# Fitting a Nanobody to a MarR Family Regulator

A protein surface that mixes exposed hydrocarbon with charged and polar groups poses a double problem: a binder must cover the nonpolar parts while finding partners for the polar groups it takes out of water. The site on this MarR family EPS-associated transcriptional regulator from Comamonadaceae has such a mixture, spread across helices, strands and loops.

Target sequence: MTAIAPFAAANVDAAAADQALHLEIHFKVMGLLQAKPDMSQRQMAKALGLSLGKTNFCVQALLAKGWLKLQNFSGNANKQAYAYLLTPEGIANKAQLTTRFLQRKQQEYVLLKAEIEALQREASSALQSHQSQP

Starting nanobody: EVQLQASGGGLVQAGGSLRLSCAASRSSLKIIIMGWYRQAPGKQRELVASITDDGDANYPDSVKGRFAISRDNAENTVYLQMNSLKPEDTAVYYCNTINEDDEQFWGQGTQVTVSS

In silico complex, binder last:
Amino acid sequence: MTAIAPFAAANVDAAAADQALHLEIHFKVMGLLQAKPDMSQRQMAKALGLSLGKTNFCVQALLAKGWLKLQNFSGNANKQAYAYLLTPEGIANKAQLTTRFLQRKQQEYVLLKAEIEALQREASSALQSHQSQP
Amino acid sequence: EVQLQASGGGLVQAGGSLRLSCAASRSSLKIIIMGWYRQAPGKQRELVASITDDGDANYPDSVKGRFAISRDNAENTVYLQMNSLKPEDTAVYYCNTINEDDEQFWGQGTQVTVSS
Repeated sequence: MTAIAPFAAANVDAAAADQALHLEIHFKVMGLLQAKPDMSQRQMAKALGLSLGKTNFCVQALLAKGWLKLQNFSGNANKQAYAYLLTPEGIANKAQLTTRFLQRKQQEYVLLKAEIEALQREASSALQSHQSQP
Repeated sequence: EVQLQASGGGLVQAGGSLRLSCAASRSSLKIIIMGWYRQAPGKQRELVASITDDGDANYPDSVKGRFAISRDNAENTVYLQMNSLKPEDTAVYYCNTINEDDEQFWGQGTQVTVSS
């Protein structure tokens, strides 16, 4: 493997996991912009804990998909400002992603709750075994 | 308003190399991101490389390892080194700048044709 990002044989599971991560970042970016359409890419990067380069890559992908559009408007003095607005297609896709991620988070919650309950039973069992000694 | 002048396109055989350059006119606002996009006939325009003012470069998998972006901040110029070119790289290549107010500016494009 040489040069910048040499190609390696793709693992289908690794490719699917990488795609899922990219979709989650897209979902989070759309959420930020739905709440504050005039958020700058620097502000988005800070809010998401991502580099500016990764943030721009995601914003450009969303623009290319037609899920976002740029809306410019004149500012006071010599400034022009842009807002990133979700399109009807973007809103629909965000809603679908919301459902998928909610299901995933609910499954994670169920597993975590079971793990906590198992630990609580183990702690109670250890205490009961100790107390049953004469 | 930023004016962008792109150059360096042309005809090249598969496996060959080309270097694109794009100079941006001076602006009162700092250019924080520069990038290259391409659009083949009948296809959507796609990002092929971007670079921030501090040198953070990003590429899609389709060109990673073959294309390298760089910039000269003193000259407001961005470059794209394209190696190991394939016929599917044939497209009009556009440079783009984004300033600190998120305003975007586009060049006119330069044709790159890769013959098989």

All structures and outcomes here are computed rather than measured, with each swap judged by how a structure prediction model scores the interface. Numbering runs sequentially along each chain and follows no antibody scheme. Swaps are always in the binder, and each trial starts from the best design so far.

At the start, the binder's CDR1 loop lies against target L52 and N56, while CDR2 and the framework cover target F57. CDR3 stretches from target S40, Q41 and R42 to the strand residues Q80, Y82 and Y84.

## The CDR1 patch and the target's strand

Trial 1 makes I33Y+I98S. Binder I33 rests against target L52 and N56, while binder I98 only grazes target Q41, N56 and Q60. The variant is far inferior by the score and is discarded. The model cannot place it reliably. Tyrosine may crowd the helix, or serine may remove support from CDR3, but the two effects cannot be separated.

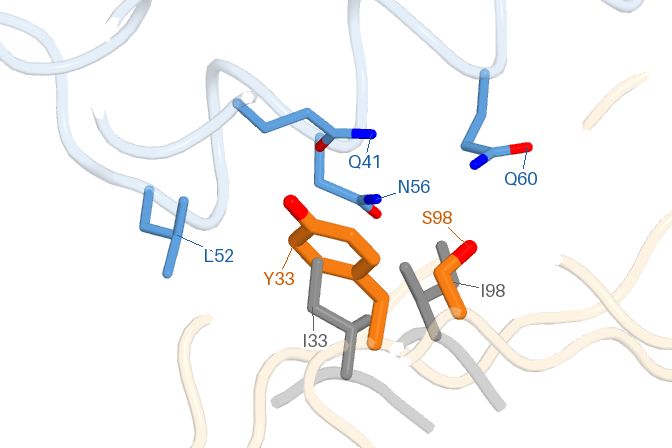
I33Y+I98S is shown near target Q41, L52, N56 and Q60, with old side chains gray, new ones orange and target residues blue. These views use one predicted model apiece and draw its polar contacts as dashes; the text follows the consensus of the predictions, so the two can differ.

Trial 2 makes I32D+Q104W, where binder I32 touches target L52 and binder Q104 touches target L70. By the score this pair is superior, and both swaps are carried forward. D32 keeps the L52 contact and adds a salt bridge to target R42. W104 spreads over target L70, Y82 and Y84, and its backbone hydrogen-bonds to that of target Q80. Charge pairing and broader nonpolar contact could each contribute.

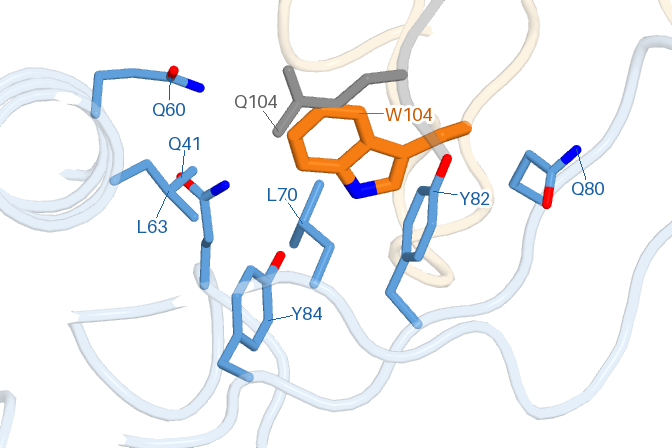
Q104W is shown among target Q41, Q60, L63, L70, Q80, Y82 and Y84.

Trial 3, W104D, replaces the tryptophan that now lies on target L70, Y82 and Y84. The result is far inferior by the score, and no dependable pose emerges. Aspartate probably suffers twice, offering little nonpolar surface and bringing a charge that is costly to bury.

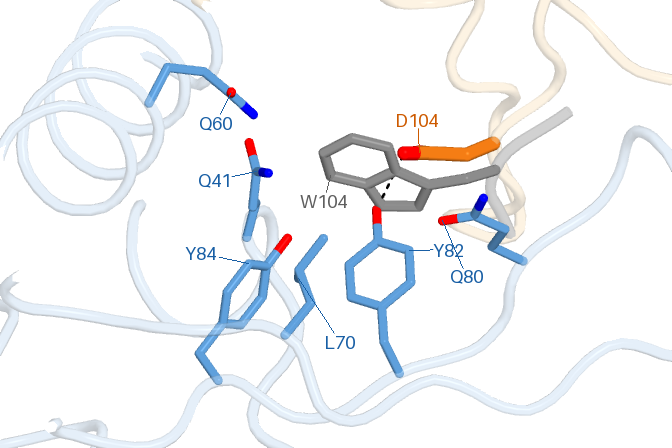
W104D is shown with target L70, Q80, Y82 and Y84.

Trial 4 makes W104I, exchanging the same ring over target L70, Y82 and Y84 for a branched hydrocarbon. The score rates it inferior. I104 touches only target Y82, the backbone bond to target Q80 is gone, and binder D102 loses its hydrogen bond to target Y84. Hydrophobicity alone appears insufficient without the indole's breadth.

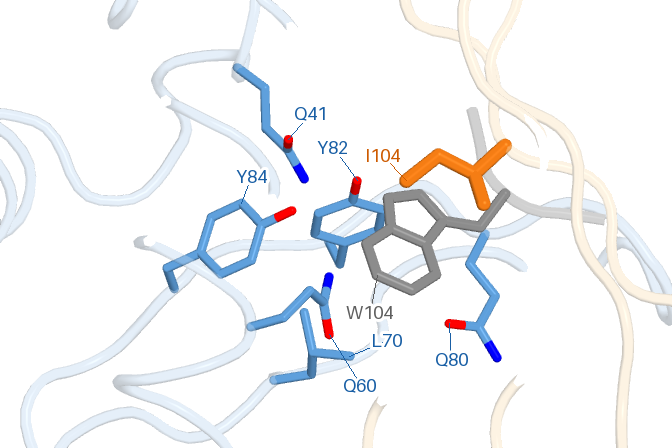
W104I is shown with target L70, Q80, Y82 and Y84.

In trial 5 the swap is E103I. Binder E103 lies along target K79 and forms a salt bridge with it. The score is essentially unchanged, so glutamate stays. I103 contacts target K79 and A81, suggesting that the salt bridge is worth little or that added packing offsets its loss.

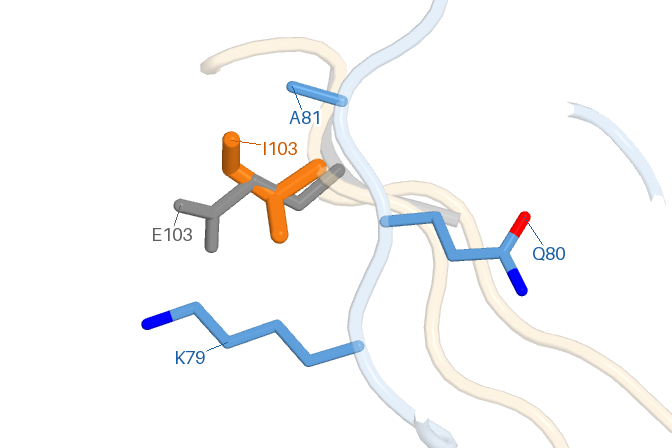
E103I is shown beside target K79, Q80 and A81.

Trial 6, W104S, puts a small polar residue where the indole covers target L70, Y82 and Y84. It proves inferior by the score. S104 merely brushes target N78, K79, Q80 and Y82, and binder D102 again loses its bond to target Y84. Serine seems too short to span this patch.

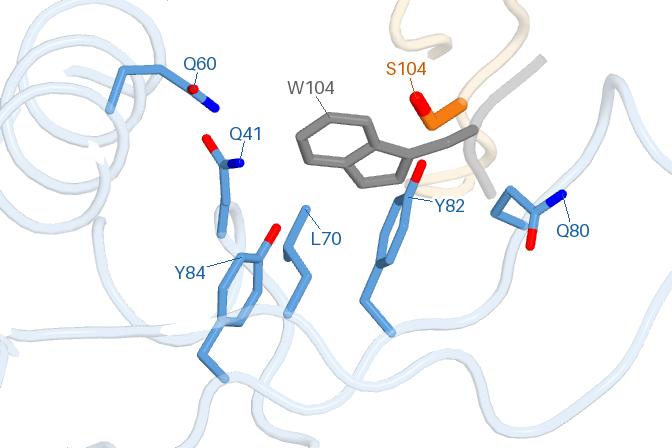
W104S is shown with target L70, Q80, Y82 and Y84.

Trial 7 combines K30S+W104L. Binder K30 sits near the like charge of target R42, and W104 has its contacts with target L70, Q80, Y82 and Y84. The pair is far inferior by the score, leaving the trial 2 design in place. Its position on the target is uncertain. Losing tryptophan is a plausible cause given the earlier swaps, although K30S may share the responsibility.

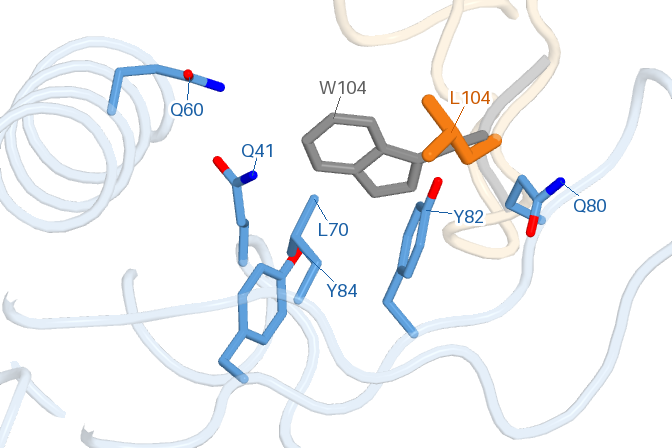
W104L is shown near target L70, Q80, Y82 and Y84, with the variant laid onto the earlier design's pose.

## CDR3 and CDR2 around the target's helices

Trial 8 makes I98Y, at a binder residue that now has only a glancing contact with target Q41. The variant is superior by the score and becomes the best design so far. Y98 hydrogen-bonds to the backbone of target R42 and leans on both R42 and L52. Binder N99 and E100 gain backbone hydrogen bonds to that arginine, and binder D102 gains a salt bridge to it. Although binder S50 and T52 lose contacts, the longer side chain appears to organize CDR3 around target R42.

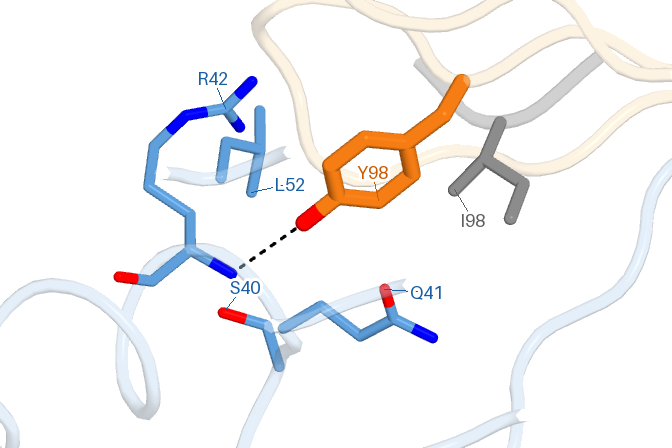
I98Y is shown with target S40, Q41, R42 and L52.

Trial 9 makes D56W in CDR2, where the aspartate skims target S51, G53 and K54. This swap is inferior by the score. W56 finds no consistent contact with the target, so it probably exposes a large nonpolar surface for no return.

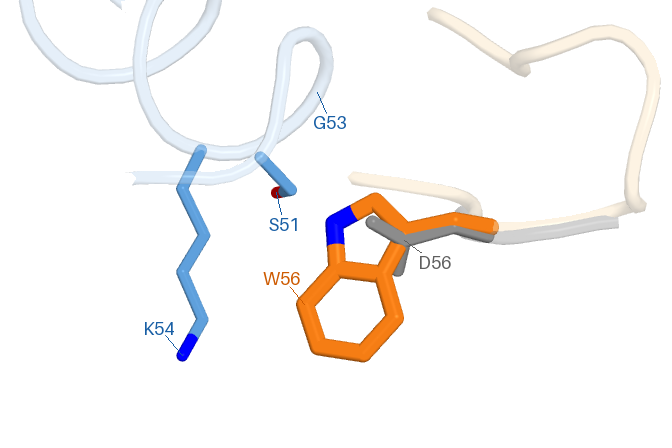
D56W is shown near target S51, G53 and K54.

Trial 10, F105D, changes a CDR3 ring that rests on target K79. By the score it is far inferior. D105 holds no lasting target contact, the pose shifts, and binder Y98 loses its hydrogen bond and packing with target R42. The phenylalanine may support the loop's placement as well as covering the lysine's hydrocarbon stem.

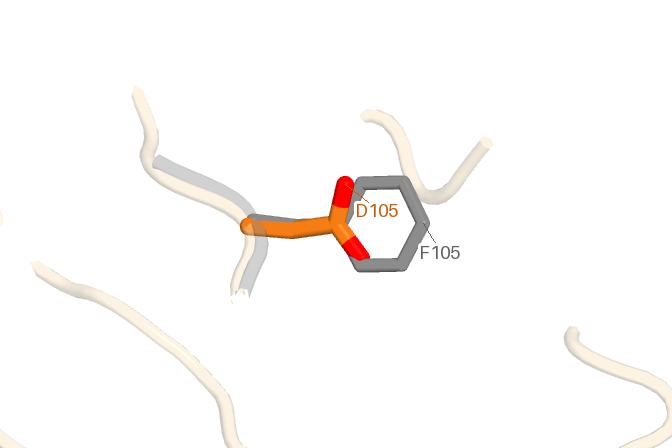
F105D is shown with the old binder laid onto the new pose and no target residue close enough to draw.

Trial 11 makes N58Y+E103Y. Binder N58 touches target F57, and binder E103 pairs with target K79. The combination is superior by the score, and both tyrosines are kept. Y58 covers target G53, K54 and F57 and hydrogen-bonds to target S51 and the K54 backbone. Y103 gives up the salt bridge but lies along target K79, Q80 and A81. Either ring could explain the gain, which comes despite binder Y98 no longer packing against target R42.

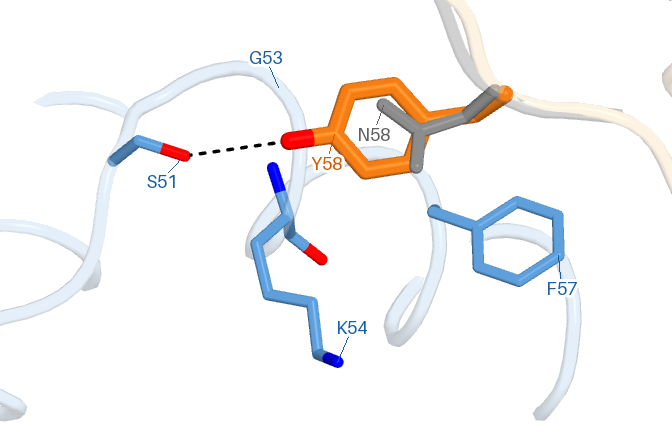
N58Y is shown with target S51, G53, K54 and F57.

## The arginine and its surroundings

Trial 12 makes D102S. Binder D102 sits against target S40 and forms a salt bridge with target R42. The score marks the swap as inferior. S102 scarcely reaches S40, and the binder shifts, losing framework contacts with target Q60 and L63. The charge pair probably helps set the orientation of the whole nanobody.

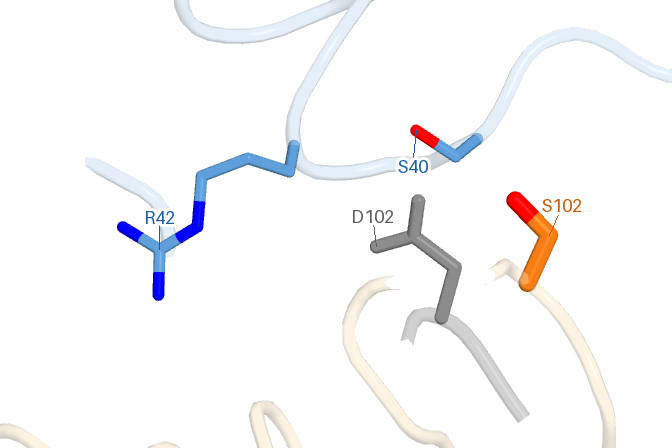
D102S is shown beside target S40 and R42.

Trial 13, N99V, alters a binder residue linked to target R42 by a backbone hydrogen bond. Valine is inferior by the score, even though that bond survives. Elsewhere, binder Q44 and Y58 lose hydrogen bonds to the target backbone at L63 and K54, respectively. The local contacts do not explain the result; a change in loop shape is one possibility.

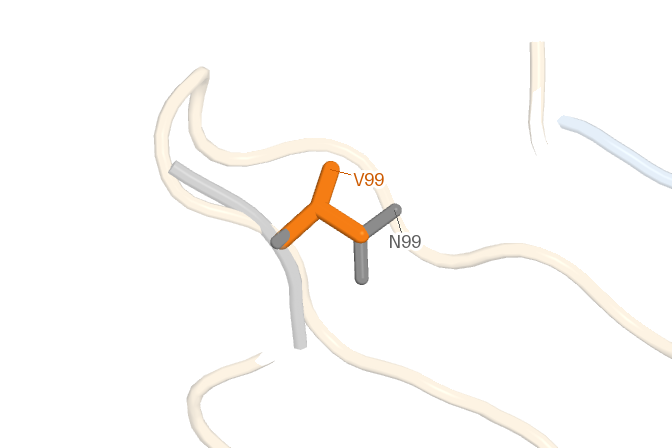
N99V is shown with no target residue near enough to draw.

Trial 14 makes Y98I+W104Q, restoring two starting residues. Binder Y98 bonds to the backbone of target R42 and touches target L52, while W104 now rests on target Q41 and Y82 and pairs backbones with target Q80. The reversion is inferior by the score. Q104 retains the backbone pairing, and both new residues contact target Y82, but the binder moves and loses framework contacts with target F57, Q60 and L63. One or both rings seem to help maintain the pose.

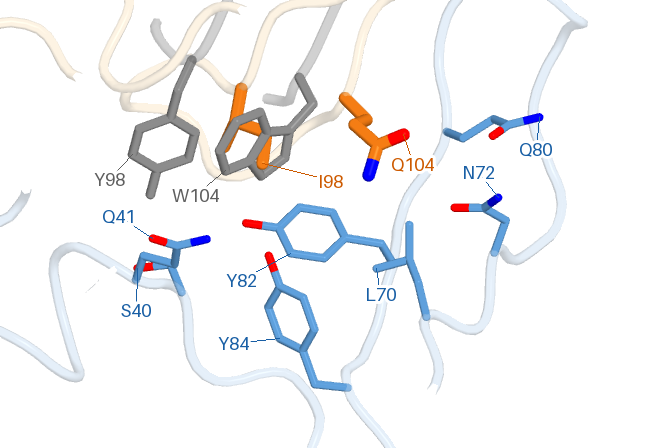
Y98I+W104Q is shown with target S40, Q41, L70, N72, Q80, Y82 and Y84.

Trial 15, Y98F, removes only the hydroxyl from the residue that meets target L52 and the R42 backbone. The variant is far inferior by the score. F98 loses both interactions and just grazes target Y84 in a shifted pose. This points to the hydroxyl as an anchor that a ring alone cannot replace. The contacts leave unexplained why the penalty exceeds that of the preceding double swap.

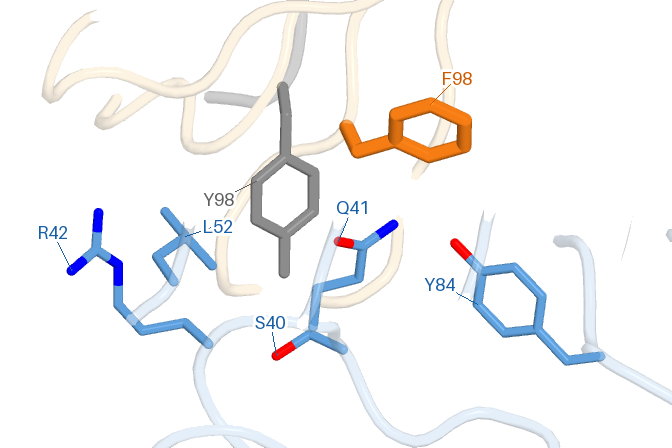
Y98F is shown with target S40, Q41, R42, L52 and Y84.

## Helix and strand contacts across the site

Trial 16 makes Y58P+Y103W. Binder Y58 engages target S51, G53, K54 and F57, and binder Y103 lines target K79, Q80 and A81. The score comes out about level, and the tyrosines stay. P58 touches only target F57, W103 keeps its predecessor's partners, and binder Y98 regains packing with target R42. Either the extra contacts of Y58 matter less than they appear to, or gains elsewhere compensate.

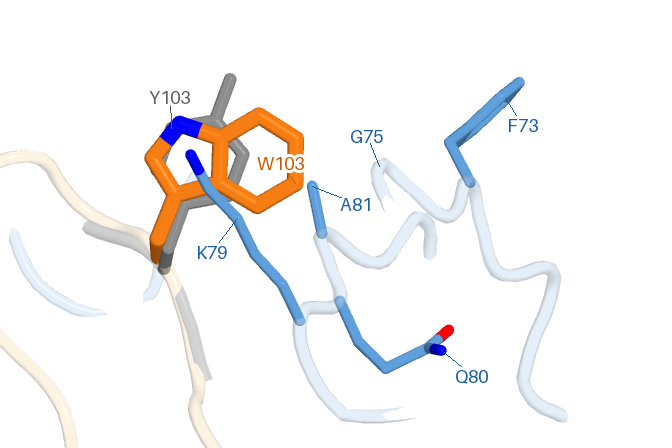
Y103W is shown with target F73, G75, K79, Q80 and A81.

Trial 17 makes D32F in CDR1, where aspartate pairs with target R42 and touches target L52. Judged by the score, phenylalanine is inferior. It contacts both residues but cannot form the salt bridge, and binder N99 loses its backbone bond to R42. Complementary charge appears more useful here than added bulk.

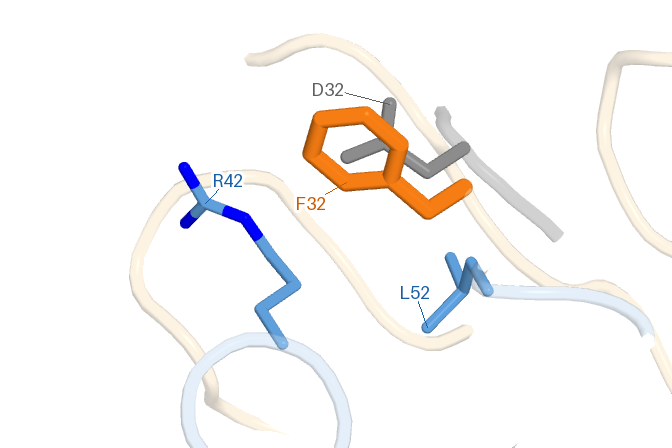
D32F is shown beside target R42 and L52.

Trial 18 makes Y98E+W104Q, replacing the tyrosine at target R42 and L52 and the tryptophan at target Q41, Q80 and Y82. The pair is inferior by the score. E98 hydrogen-bonds to target Y82 and Y84, while Q104 keeps the Q80 and Y82 contacts and bonds to target N72. The pose shifts, however, and framework contacts with target F57, Q60 and L63 disappear. The new polar bonds apparently do not repay what is lost.

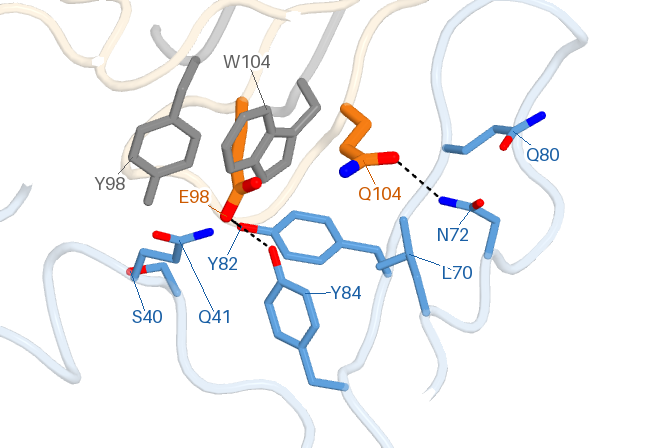
Y98E+W104Q is shown with target S40, Q41, L70, N72, Q80, Y82 and Y84.

## The interface as a whole

The best design overall comes from trial 11. It carries I32D+N58Y+I98Y+E103Y+Q104W, is far superior to the start by the score, and has a confidently predicted interface.

Final nanobody: EVQLQASGGGLVQAGGSLRLSCAASRSSLKIDIMGWYRQAPGKQRELVASITDDGDAYYPDSVKGRFAISRDNAENTVYLQMNSLKPEDTAVYYCNTYNEDDYWFWGQGTQVTVSS

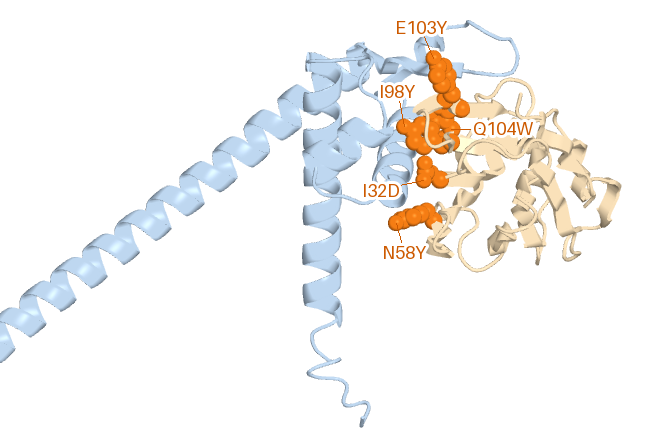
The whole final complex is shown with the target pale blue, the binder pale orange and side chains that differ from the start as orange spheres.

The predictions favor a binder that surrounds target R42 while covering the strand around target Y82. At the arginine, they favor tyrosine at binder position 98, whose hydroxyl can reach the target backbone, supported by aspartates at 32 and 102 and asparagine at 99. Along the strand and its adjoining loop, they favor tryptophan at binder position 104 and phenylalanine at 105.

Binder positions 58 and 103 appear more permissive: tyrosines are favored as a pair, but proline with tryptophan does about as well. The preferred pose also keeps binder I33 on target L52 and N56, and the framework against target F57, Q60 and L63. In the binder, the predictions argue against shrinking 104, placing aspartate at 104 or 105, removing the hydroxyl at 98, giving up either acidic partner of the target's arginine, or adding bulk at 56, where tryptophan finds nothing steady to rest on.